Exploring a minibinder for an Adineta ADP-ribosyltransferase

The target, an NAD(P)(+)--arginine ADP-ribosyltransferase from Adineta, possibly a single domain of it: MAAKYSEDDDFQHHLRFSDITGEPRRMLLPIQGYERKPVVSLEEAVEPLVQFVPDVKRMAYVAKMKCASPPADDLTTDESAAIILYSMEWEPQGECLYFVLNATLREENRRKLVPWFLYLKLVLTALSRLPSEQRTVYRGVKCDMRQQYTTGDTIIWWGFSSCTTTMDVLKNDQFLGSTGTRTFFSIECKSGKDIQQHSQYKTENEILLLPARQFLVVACLNQSGGLYMIQLREIDPAYPLLEPVSKDPPKPAKIVVPYPPPPPVTKTIHSSPKPSTKPAQKEHQEFKAPGTYENLWCKGRPCSRCGKCRHNYSFFI

The starting binder, 63 residues long: EESDDEEQERDRRKLKRLRKKFSELLESDDDEAYDALLEQYQELVNKIRRNQRRDDDDDRRRR

Predicted structure:
């Protein structure tokens, strides 16, 4: 049976923002090997994938038909279409390229990635031509993720991670909604890629995080109504976990799990120059007030959840 | 006696060697070599994590 694809607004197309529950807690081997492959057309890149993603050839054709002419950011059509194909959702979710790819990136047996090497080379080359974004991005899932995220710990997301700059994307009833058990992630990224111009769903304002990104867990906060909020900060790993498509020699690095977290003791002077050196491990309360999260939901206006939008605390992350 | 810096440098060199062997095995059919390398990698990572946790615990106790 052919996969169902629709451009309809009520089609379920935000599931990749919640594709996070399968992340392993163990340290996997680095993602490497694809960097030695040539950059090829999208059609050639997906040919080895047919047995894993049955409709991938048809969806690659659709992705190329959706490319701008010329594509933004000086990408080739194949490069832009590779990103579009990643962003495409169809039923069942388990047959979408992003879902199968991310499940494979989360596996301990890295040899399972070999059929993906041409596609990885193509899509990672495309993403490397986009500027890296240093900003706060969001994603969420309808379950309680707190057991996997302890303040002060370092975690790794091995798959690609779809995030948005726009909290309204997450308010969809099929994602976070307003009731039930939900986990919201606020992520200070530094290597995210703005793929809005290369996404099937431009209104989602998607920032795509590359595989094998490492994060400090800055805060874990409980809100009323079953909403749990986890604040993450992207940090550099001690050694490369994703091989770059354009090889730079890595610096010699100490092999440690990061400790202490970056927030410096200098934060007692507040604000001024460099919160980036503040690993907030010792200051969980910097994001403790529930009202801090209303800024993420209210956009500076009074919101129905709290009745008041006193958002002074939201200036720190 | 080996300093902490010298141990970390030795661990970094071991990790680099394991990654190179790993690259050679990615398209190999040799399951036994792959599994052996994976075990060596996991052992090294676990060693590094144990040393990091011990240092964190010592810092907390000095408060």
């Amino acid at each position: 049976m052919a996969a169902k694809y629709s451009e309809d607004d009520d089609f379920q197309h935000h599931l990749r923002f919640s594709d996070i529950t399968g992340e392993p807690r163990r340290m996997l081997l680095p993602i490497q090997g694809y960097e030695r492959k040539p950059v090829v057309s999208l059609e050639e890149a997906v040919e080895p994938l047919v047995q894993f993603v049955p409709d991938v050839k048809r969806m690659a054709y659709v992705a190329k038909m959706k490319c701008a002419s010329p594509p933004a950011d000086d990408l080739t059509t194949d490069e832009s279409a590779a990103i579009i194909l990643y962003s495409m959702e169809w039923e069942p979710q388990g047959e979408c390229l992003y879902f199968v790819l991310n499940a494979t990136l989360r596996e301990e047996n890295r040899r399972k990635l070999v059929p993906w090497f041409l596609y990885l080379k193509l899509v990672l080359t495309a993403l490397s031509r986009l500027p890296s974004e240093q900003r706060t991005v969001y994603r969420g899932v309808k379950c309680d993720m707190r057991q996997q995220y302890t303040t002060g710990d370092t975690i790794i997301w091995w798959g690609f991670s779809s995030c948005t700059t726009t909290m309204d994307v997450l308010k969809n009833d099929q994602f976070l909604g307003s009731t039930g058990t939900r986990t919201f992630f606020s992520i200070e990224c530094k290597s995210g890629k703005d793929i809005q111009q290369h996404s099937q769903y431009k209104t989602e304002n998607e920032i795509l995080l590359l595989p094998a990104r490492q994060f400090l867990v800055v805060a874990c906060l409980n809100q009323s109504g079953g909403l749990y909020m986890i604040q993450l900060r992207e940090i550099d790993p001690a050694y490369p976990l994703l091989e770059p498509v354009s090889k730079d020699p890595p610096k010699p690095a100490k092999i440690v799990v990061p400790y202490p977290p970056p927030p410096p003791v200098t934060k007692t002077i507040h604000s001024s120059p460099k919160p980036s050196t503040k690993p907030a491990q010792k200051e969980h309360q910097e994001f403790k007030a529930p009202g801090t999260y209303e800024n993420l939901w209210c956009k500076g206006r009074p919101c129905s959840r709290c009745g008041k939008c006193r958002h002074n605390y939201s200036f720190f992350i | 006696e080996e300093s902490d810096d010298e141990e970390q440098e030795r661990d970094r060199r071991k990790l680099k060697r394991l990654r190179k062997k790993f690259s050679e095995l990615l398209e190999s059919d040799d399951d036994e070599a792959y599994d052996a390398l994976l075990e060596q990698y996991q052992e090294l990572v676990n060693k590094i994590r144990r040393n990091q946790r011990r240092d964190d615990d010592d810092d907390r106790r000095r408060r």

The site on the target combines loop residues R25 to P30, Q32, G33, K37, E108, N109 and Y239 with helical residues R110, R111, V114 and F117. The binder has two helices joined by a short loop. All structures and binding effects here come from computation, not experiment. Each variant carries substitutions in the binder and is compared with the parent sequence, the best design up to that point.

What do L25H and Q42L do? L25, in the first helix, grazes the target's R111. Q42, in the second, hydrogen bonds to the backbone of the target's M27.

Result: Predicted affinity falls sharply. H25 still only grazes R111, while L42 cannot make the hydrogen bond and merely brushes the target's M27 and E108. The binder's Y41 also loses hold of the target's M27 and L28, so the cost may come from loosening this whole loop contact.

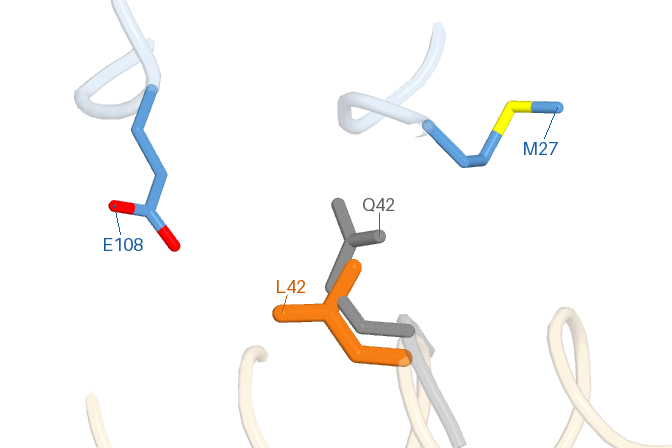
Q42L beside target M27 and E108, with the old binder overlaid on the new pose; in the close-ups, old side chains are gray, new ones orange and target residues blue. The close-ups each come from a single predicted structure, whose polar contacts are dashed; the text follows the consensus of the predictions, so the two can differ.

How about D30Q with Q52M? D30, in the binder's loop, lightly touches the target's R111, and Q52, in the second helix, rests against the target's V257.

Result: The pair is predicted to impair binding. Q30 stays marginal, M52 lies against the target's A238 instead, and the binder moves, parting its Y41 from the target's M27. Losing a negative charge near R111 could also matter.

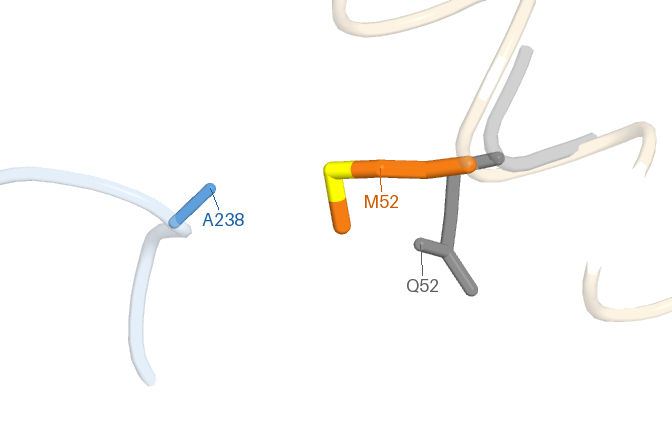
Q52M and target A238, with the old binder overlaid on the new pose.

What happens with R12M and L25A? Both sit in the first helix, where R12 skims the target's A253 and I255, and L25 skims its R111.

Result: This variant is expected to be a weaker binder. M12 brushes the target's A238 and A25 brushes R111. The binder repositions, and its Y41 again leaves the target's M27. The slight contacts of the substituted residues do little to explain this.

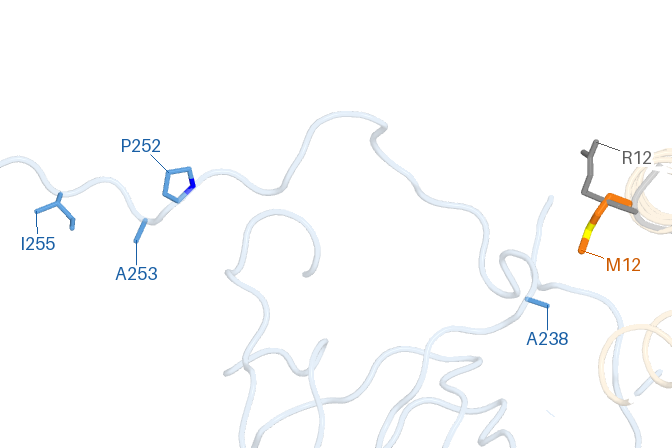
R12M with target A238, P252, A253 and I255.

What about L25F and L26P, at the end of the first helix? L25 has only its light touch on the target's R111, while L26 nestles against the target's R110 and F117.

Result: The combination is predicted to be strongly deleterious. F25 adds no real contact, and P26 keeps F117 but loses R110. In the altered pose, the binder's S23 gains a backbone hydrogen bond to the target's R36, while its R19 loses a hydrogen bond to the target's Q32. Proline lacks the amide hydrogen that helices rely on, so it may distort this corner.

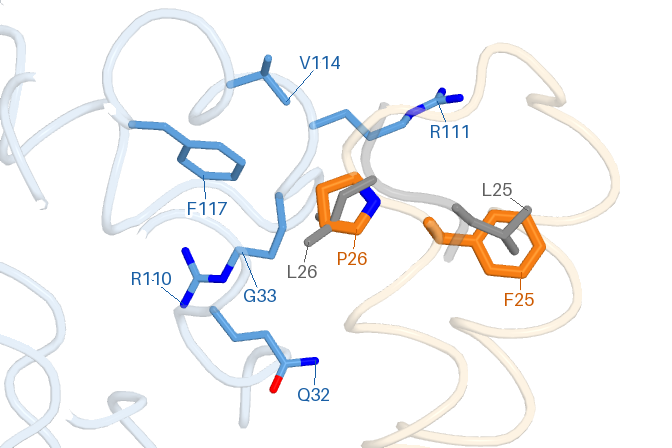
L26P and L25F near target R110, R111, V114 and F117.

How do D29N and Y41F fare? Loop residue D29 grazes the target's R111. Y41, in the second helix, lies along the target's M27 to P30 and hydrogen bonds to its L28 backbone and Y239.

Result: Predicted affinity falls. N29 remains peripheral. F41 keeps L28, L29 and P30 but loses M27 and the hydrogen bonds, and as the binder moves, its R19 lets go of the target's P240 backbone. The missing tyrosine hydroxyl is a plausible cause, though the lost charge at 29 may contribute.

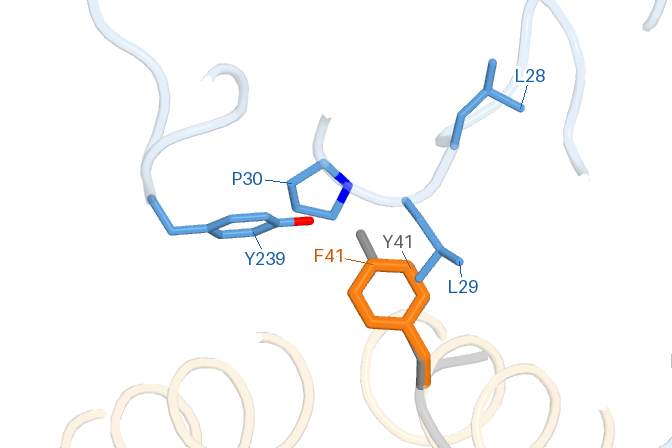
Y41F with target L28, L29, P30 and Y239, the old binder overlaid on the new pose.

What is the effect of Q8I and L15I? In the first helix, Q8 leans on the target's K254 and L15 on its Y239.

Result: The pair is predicted to be neutral, and neither substitution is kept. I8 makes no lasting contact, while I15 still meets Y239. A similar hydrophobic side chain seems to serve at 15, and the K254 contact looks dispensable.

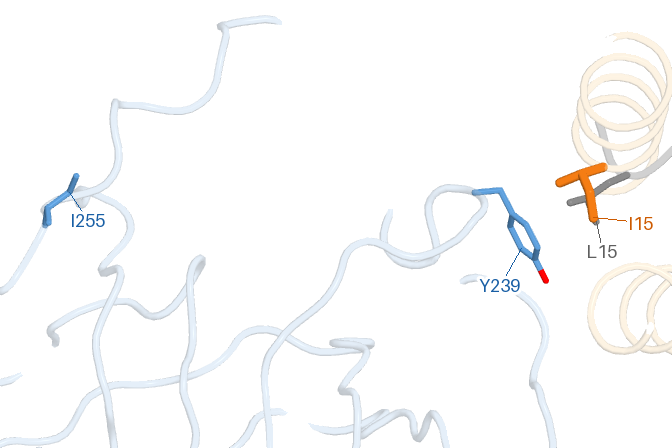
L15I next to target Y239 and I255.

What comes of F22L and L38D? F22, in the first helix, sits against the target's L29 and R110. L38, in the second, touches the target's L29 and E108.

Result: A weaker binder is expected. L22 retains only L29, and D38 trades its packing for a salt bridge with the target's R26. The binder resettles, with new contacts at its S23 and L26, but its R19 loses polar links to the target's Q32, P240 and E243. These gains apparently cannot make up for the lost links and thinner hydrophobic cover around the target's L29.

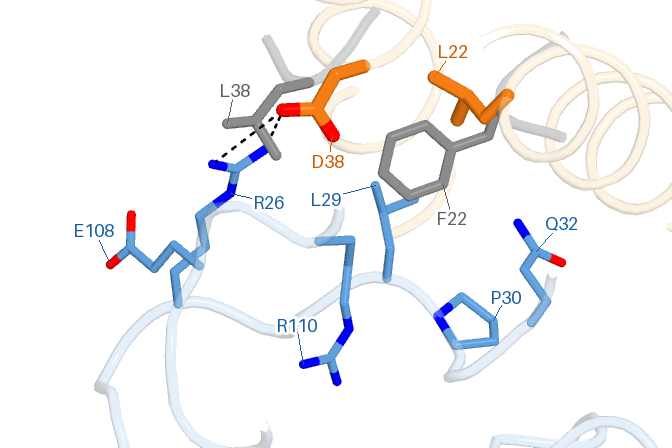
F22L and L38D with target R26, L29, E108 and R110.

What if D31N joins Y41H? D31, early in the second helix, forms a salt bridge with the target's R111. Y41 spans the target's M27 to P30 and bonds to its L28 and Y239.

Result: These substitutions are predicted to impair binding. N31 offers R111 a hydrogen bond in place of the salt bridge, and H41 reaches only L29 and P30. The binder tilts its L26 onto R111, but the lost charge pairing and the shorter ring probably outweigh that.

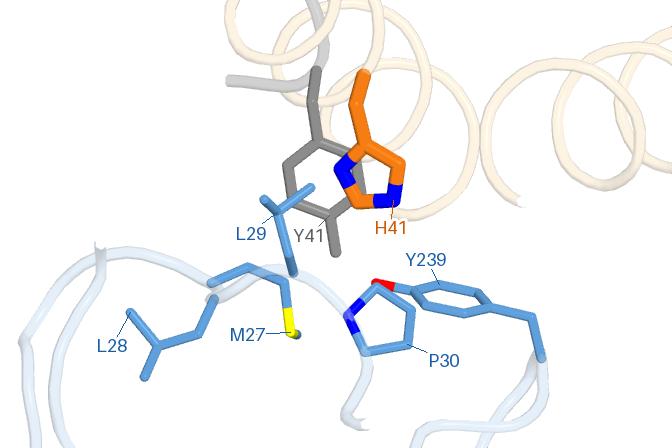
Y41H beside target M27, L28, L29, P30 and Y239.

What do F22Y and S28T bring? F22 contacts the target's L29 and R110, and loop residue S28 makes a backbone hydrogen bond to the target's R111.

Result: Predicted affinity rises, and this variant becomes the parent sequence. Y22 keeps the old contacts, adds the target's P30 and Q32, and hydrogen bonds to the P30 backbone. In the adjusted pose, T28 only grazes R111 and the binder's R19 loses its backbone bond to Q32. The added hydroxyl is the likelier source of the gain, although neither substitution is tested alone.

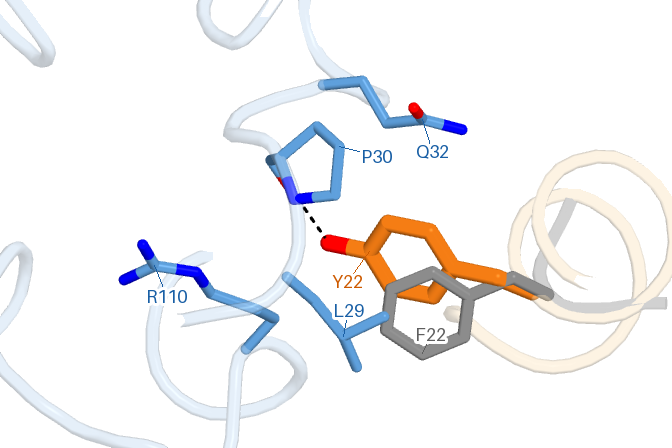
F22Y with target L29, P30, Q32 and R110, the old binder overlaid on the new pose.

How does the binder respond to Y34F and Y41F? Y34, in the second helix, touches the target's L29, N109 and R111 and hydrogen bonds to the backbone of its E108 and R110. Y41 bonds to the target's L28 and Y239 while covering its M27 to P30.

Result: The change is predicted to be deleterious. F34 retains only R111, F41 only L29 and P30, and their hydrogen bonds vanish. The binder also moves, separating its S23 from the target's R36 and its L26 from the target's Q32. The hydroxyls may help seat the rings, but their individual shares are unknown.

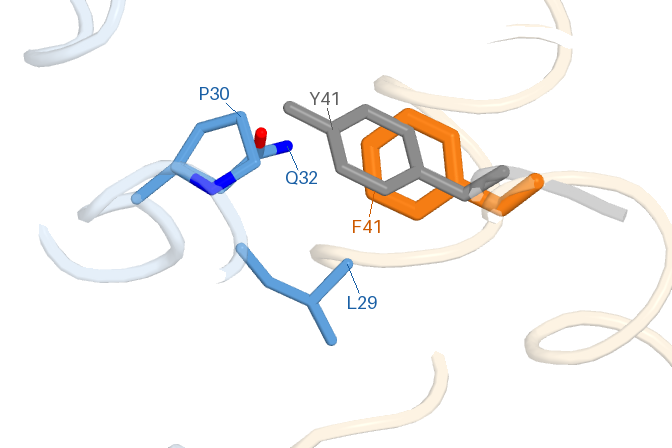
Y41F with target L29, P30 and Q32, the old binder overlaid on the new pose.

What about E27M and D59V? Loop residue E27 forms a salt bridge with the target's K37 and lies against its V114 and F117. D59, late in the second helix, has no consistent partner.

Result: Predicted affinity is essentially unchanged, and the parent sequence stays. Neither new residue holds a contact. The binder shifts, losing some contacts at its S23 and L26, but its E39 pairs with the target's R26 and its V45 meets the target's Y239, which may compensate.

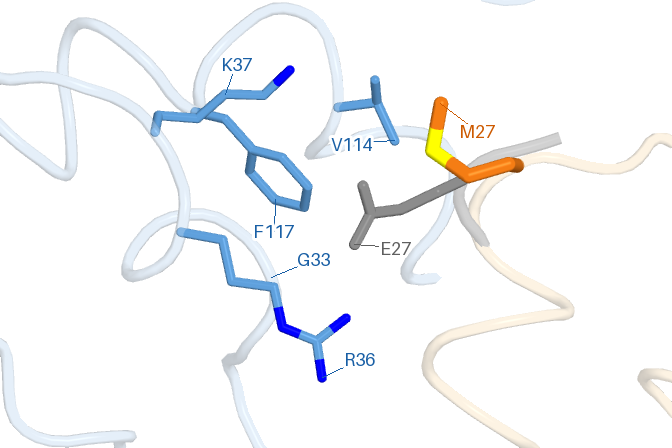
E27M near target K37, V114 and F117.

What follows from E27K and Y41R? E27 pairs with the target's K37 and touches its V114 and F117, while Y41 lines the target's M27 to P30 and bonds to its L28 and Y239.

Result: This variant is expected to be a far weaker binder. No reliable bound structure emerges, so its contacts cannot be read. Lysine might be repelled by K37, and arginine may suit the hydrophobic loop poorly. Since E27M is tolerated in the previous variant, simply losing the salt bridge seems an insufficient explanation.

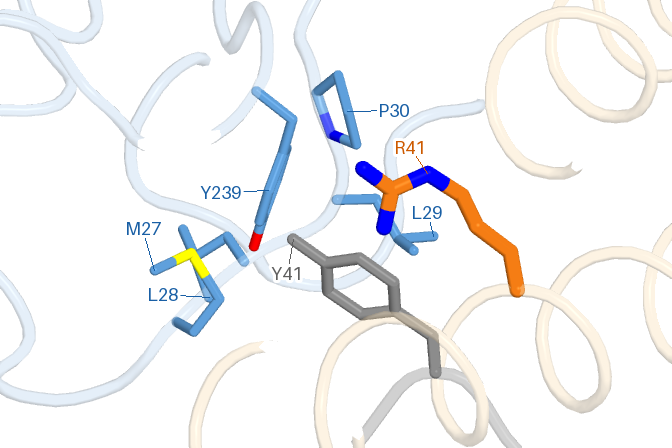
Y41R with target M27, L28, L29, P30 and Y239.

How do L26V and Q42D play out? In this parent sequence, L26 contacts the target's Q32, R110, R111 and F117. Q42 rests on the target's R26 and hydrogen bonds to its M27 backbone.

Result: Predicted affinity drops. V26 loses Q32, and D42 exchanges the backbone bond for a salt bridge with R26. As the binder moves, its Y41 gains packing against the target's Y239, but its Y22 no longer lies against the target's P30 and its S23 releases the target's R36. Both new side chains may be too short to preserve the fit.

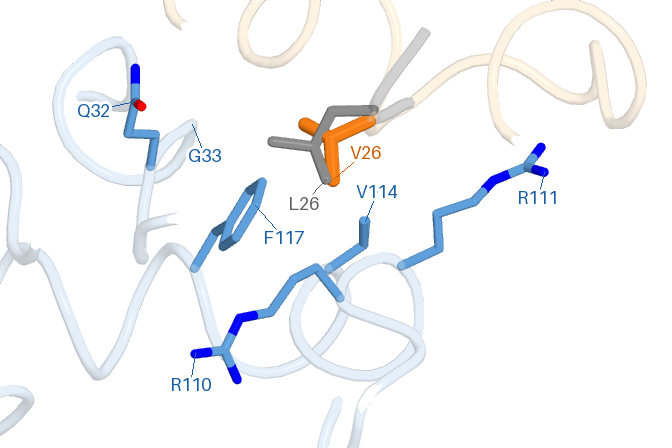
L26V among target Q32, R110, R111 and F117.

What do Q52A and D55I change? Both lie far along the second helix, and neither Q52 nor D55 has a stable target contact in this parent sequence.

Result: The substitutions are predicted to be neutral and are not carried forward. The pose changes, but A52 and I55 find no lasting partner, suggesting that this stretch contributes little.

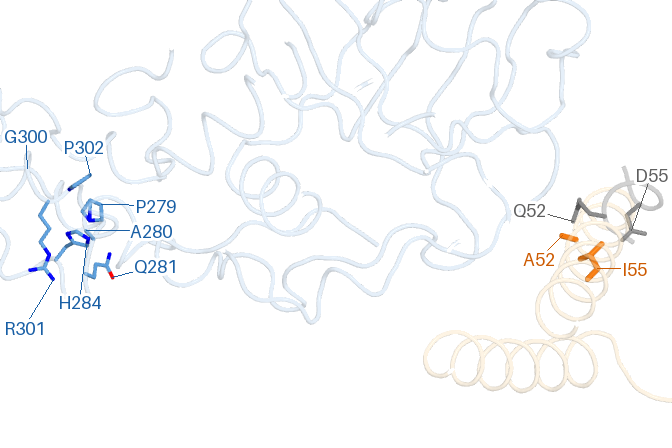
Q52A and D55I, shown with target P279, A280, Q281, H284 and G300 to P302.

What happens when Q8E accompanies L26V? Q8 now has no regular contact, while L26 fits among the target's Q32, R110, R111 and F117.

Result: The variant is predicted to bind more weakly. E8 stays unengaged, and V26 keeps only R111 and F117. The binder's R19 and S23 rearrange their contacts in the new pose, and its Y22 again loses packing against the target's P30. Both L26V variants share that loss, which points toward leucine's longer reach being useful.

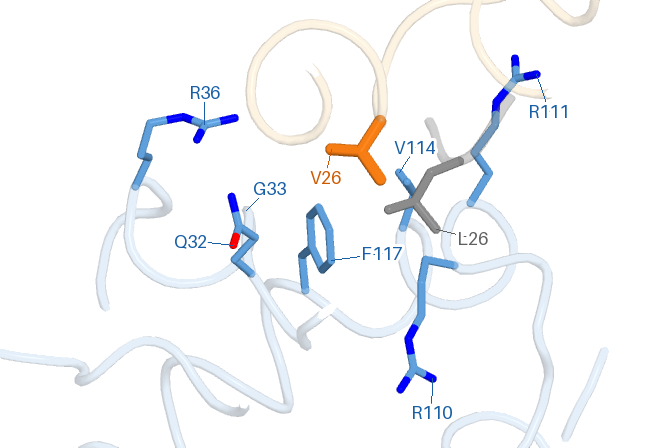
L26V with target Q32, R36, R110, R111 and F117.

How about Q8I with R19L? Q8 has no persistent partner. R19, in the first helix, lies against the target's P30 and hydrogen bonds to its P240 backbone.

Result: The pair is predicted to improve binding and becomes the parent sequence. I8 makes no lasting contact. L19 keeps P30 and gives up the hydrogen bond, while the binder's Y41 loses touch with P30. The contacts alone do not explain the gain. Leucine may suit the nonpolar proline ring better than arginine does, but a contribution from Q8I cannot be excluded.

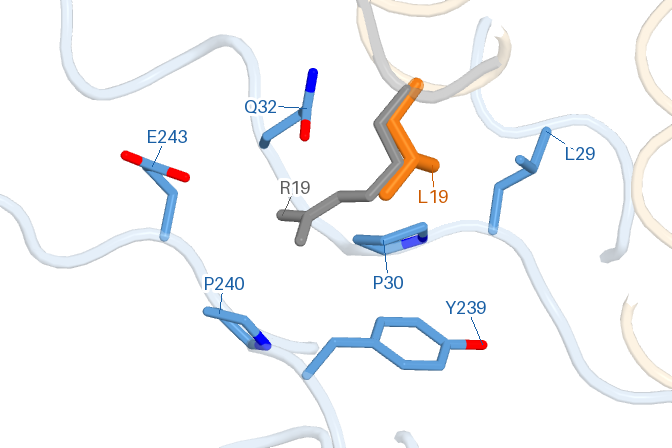
R19L near target P30, Q32, Y239, P240 and E243.

The best design overall carries Q8I, R19L, F22Y and S28T. It is expected to be a stronger binder than the start, and its interface is modelled with confidence, including a backbone hydrogen bond from its T28 to the target's R111.

The final sequence: EESDDEEIERDRRKLKRLLKKYSELLETDDDEAYDALLEQYQELVNKIRRNQRRDDDDDRRRR

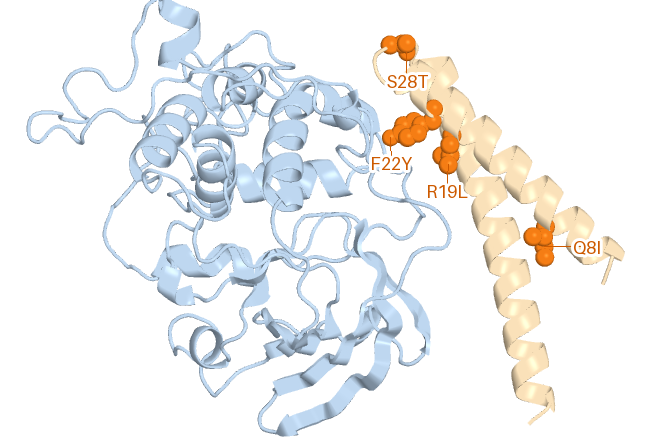
The whole final complex, with the target pale blue, the binder pale orange and side chains that differ from the start as orange spheres.

What does this target want from a binder? Substitutions come in pairs here, so preferences at single positions are inferences. The predictions favor tyrosines at binder positions 22, 34 and 41, whose rings surround the target's L29 while the residues hydrogen bond to nearby target backbone. They also favor hydrophobic support: leucine or isoleucine at 15 against the target's Y239, leucine at 19 against its P30, leucine at 26 against its R110 and F117, and leucine at 38 against its L29. At the polar edges, they favor aspartate at 31 for the target's R111 and glutamine at 42 for its M27 backbone. Binder positions 8, 55 and 59 appear to offer little direct contact.

The predictions argue against replacing those tyrosines, putting valine or proline at 26, or introducing positive charges at 27 and 41 together. Every variant that replaces the binder's L25 also fares worse, despite its slight contact. Finally, they do not favor giving up the binder's L38 packing or Q42 hydrogen bond for a salt bridge to the target's R26.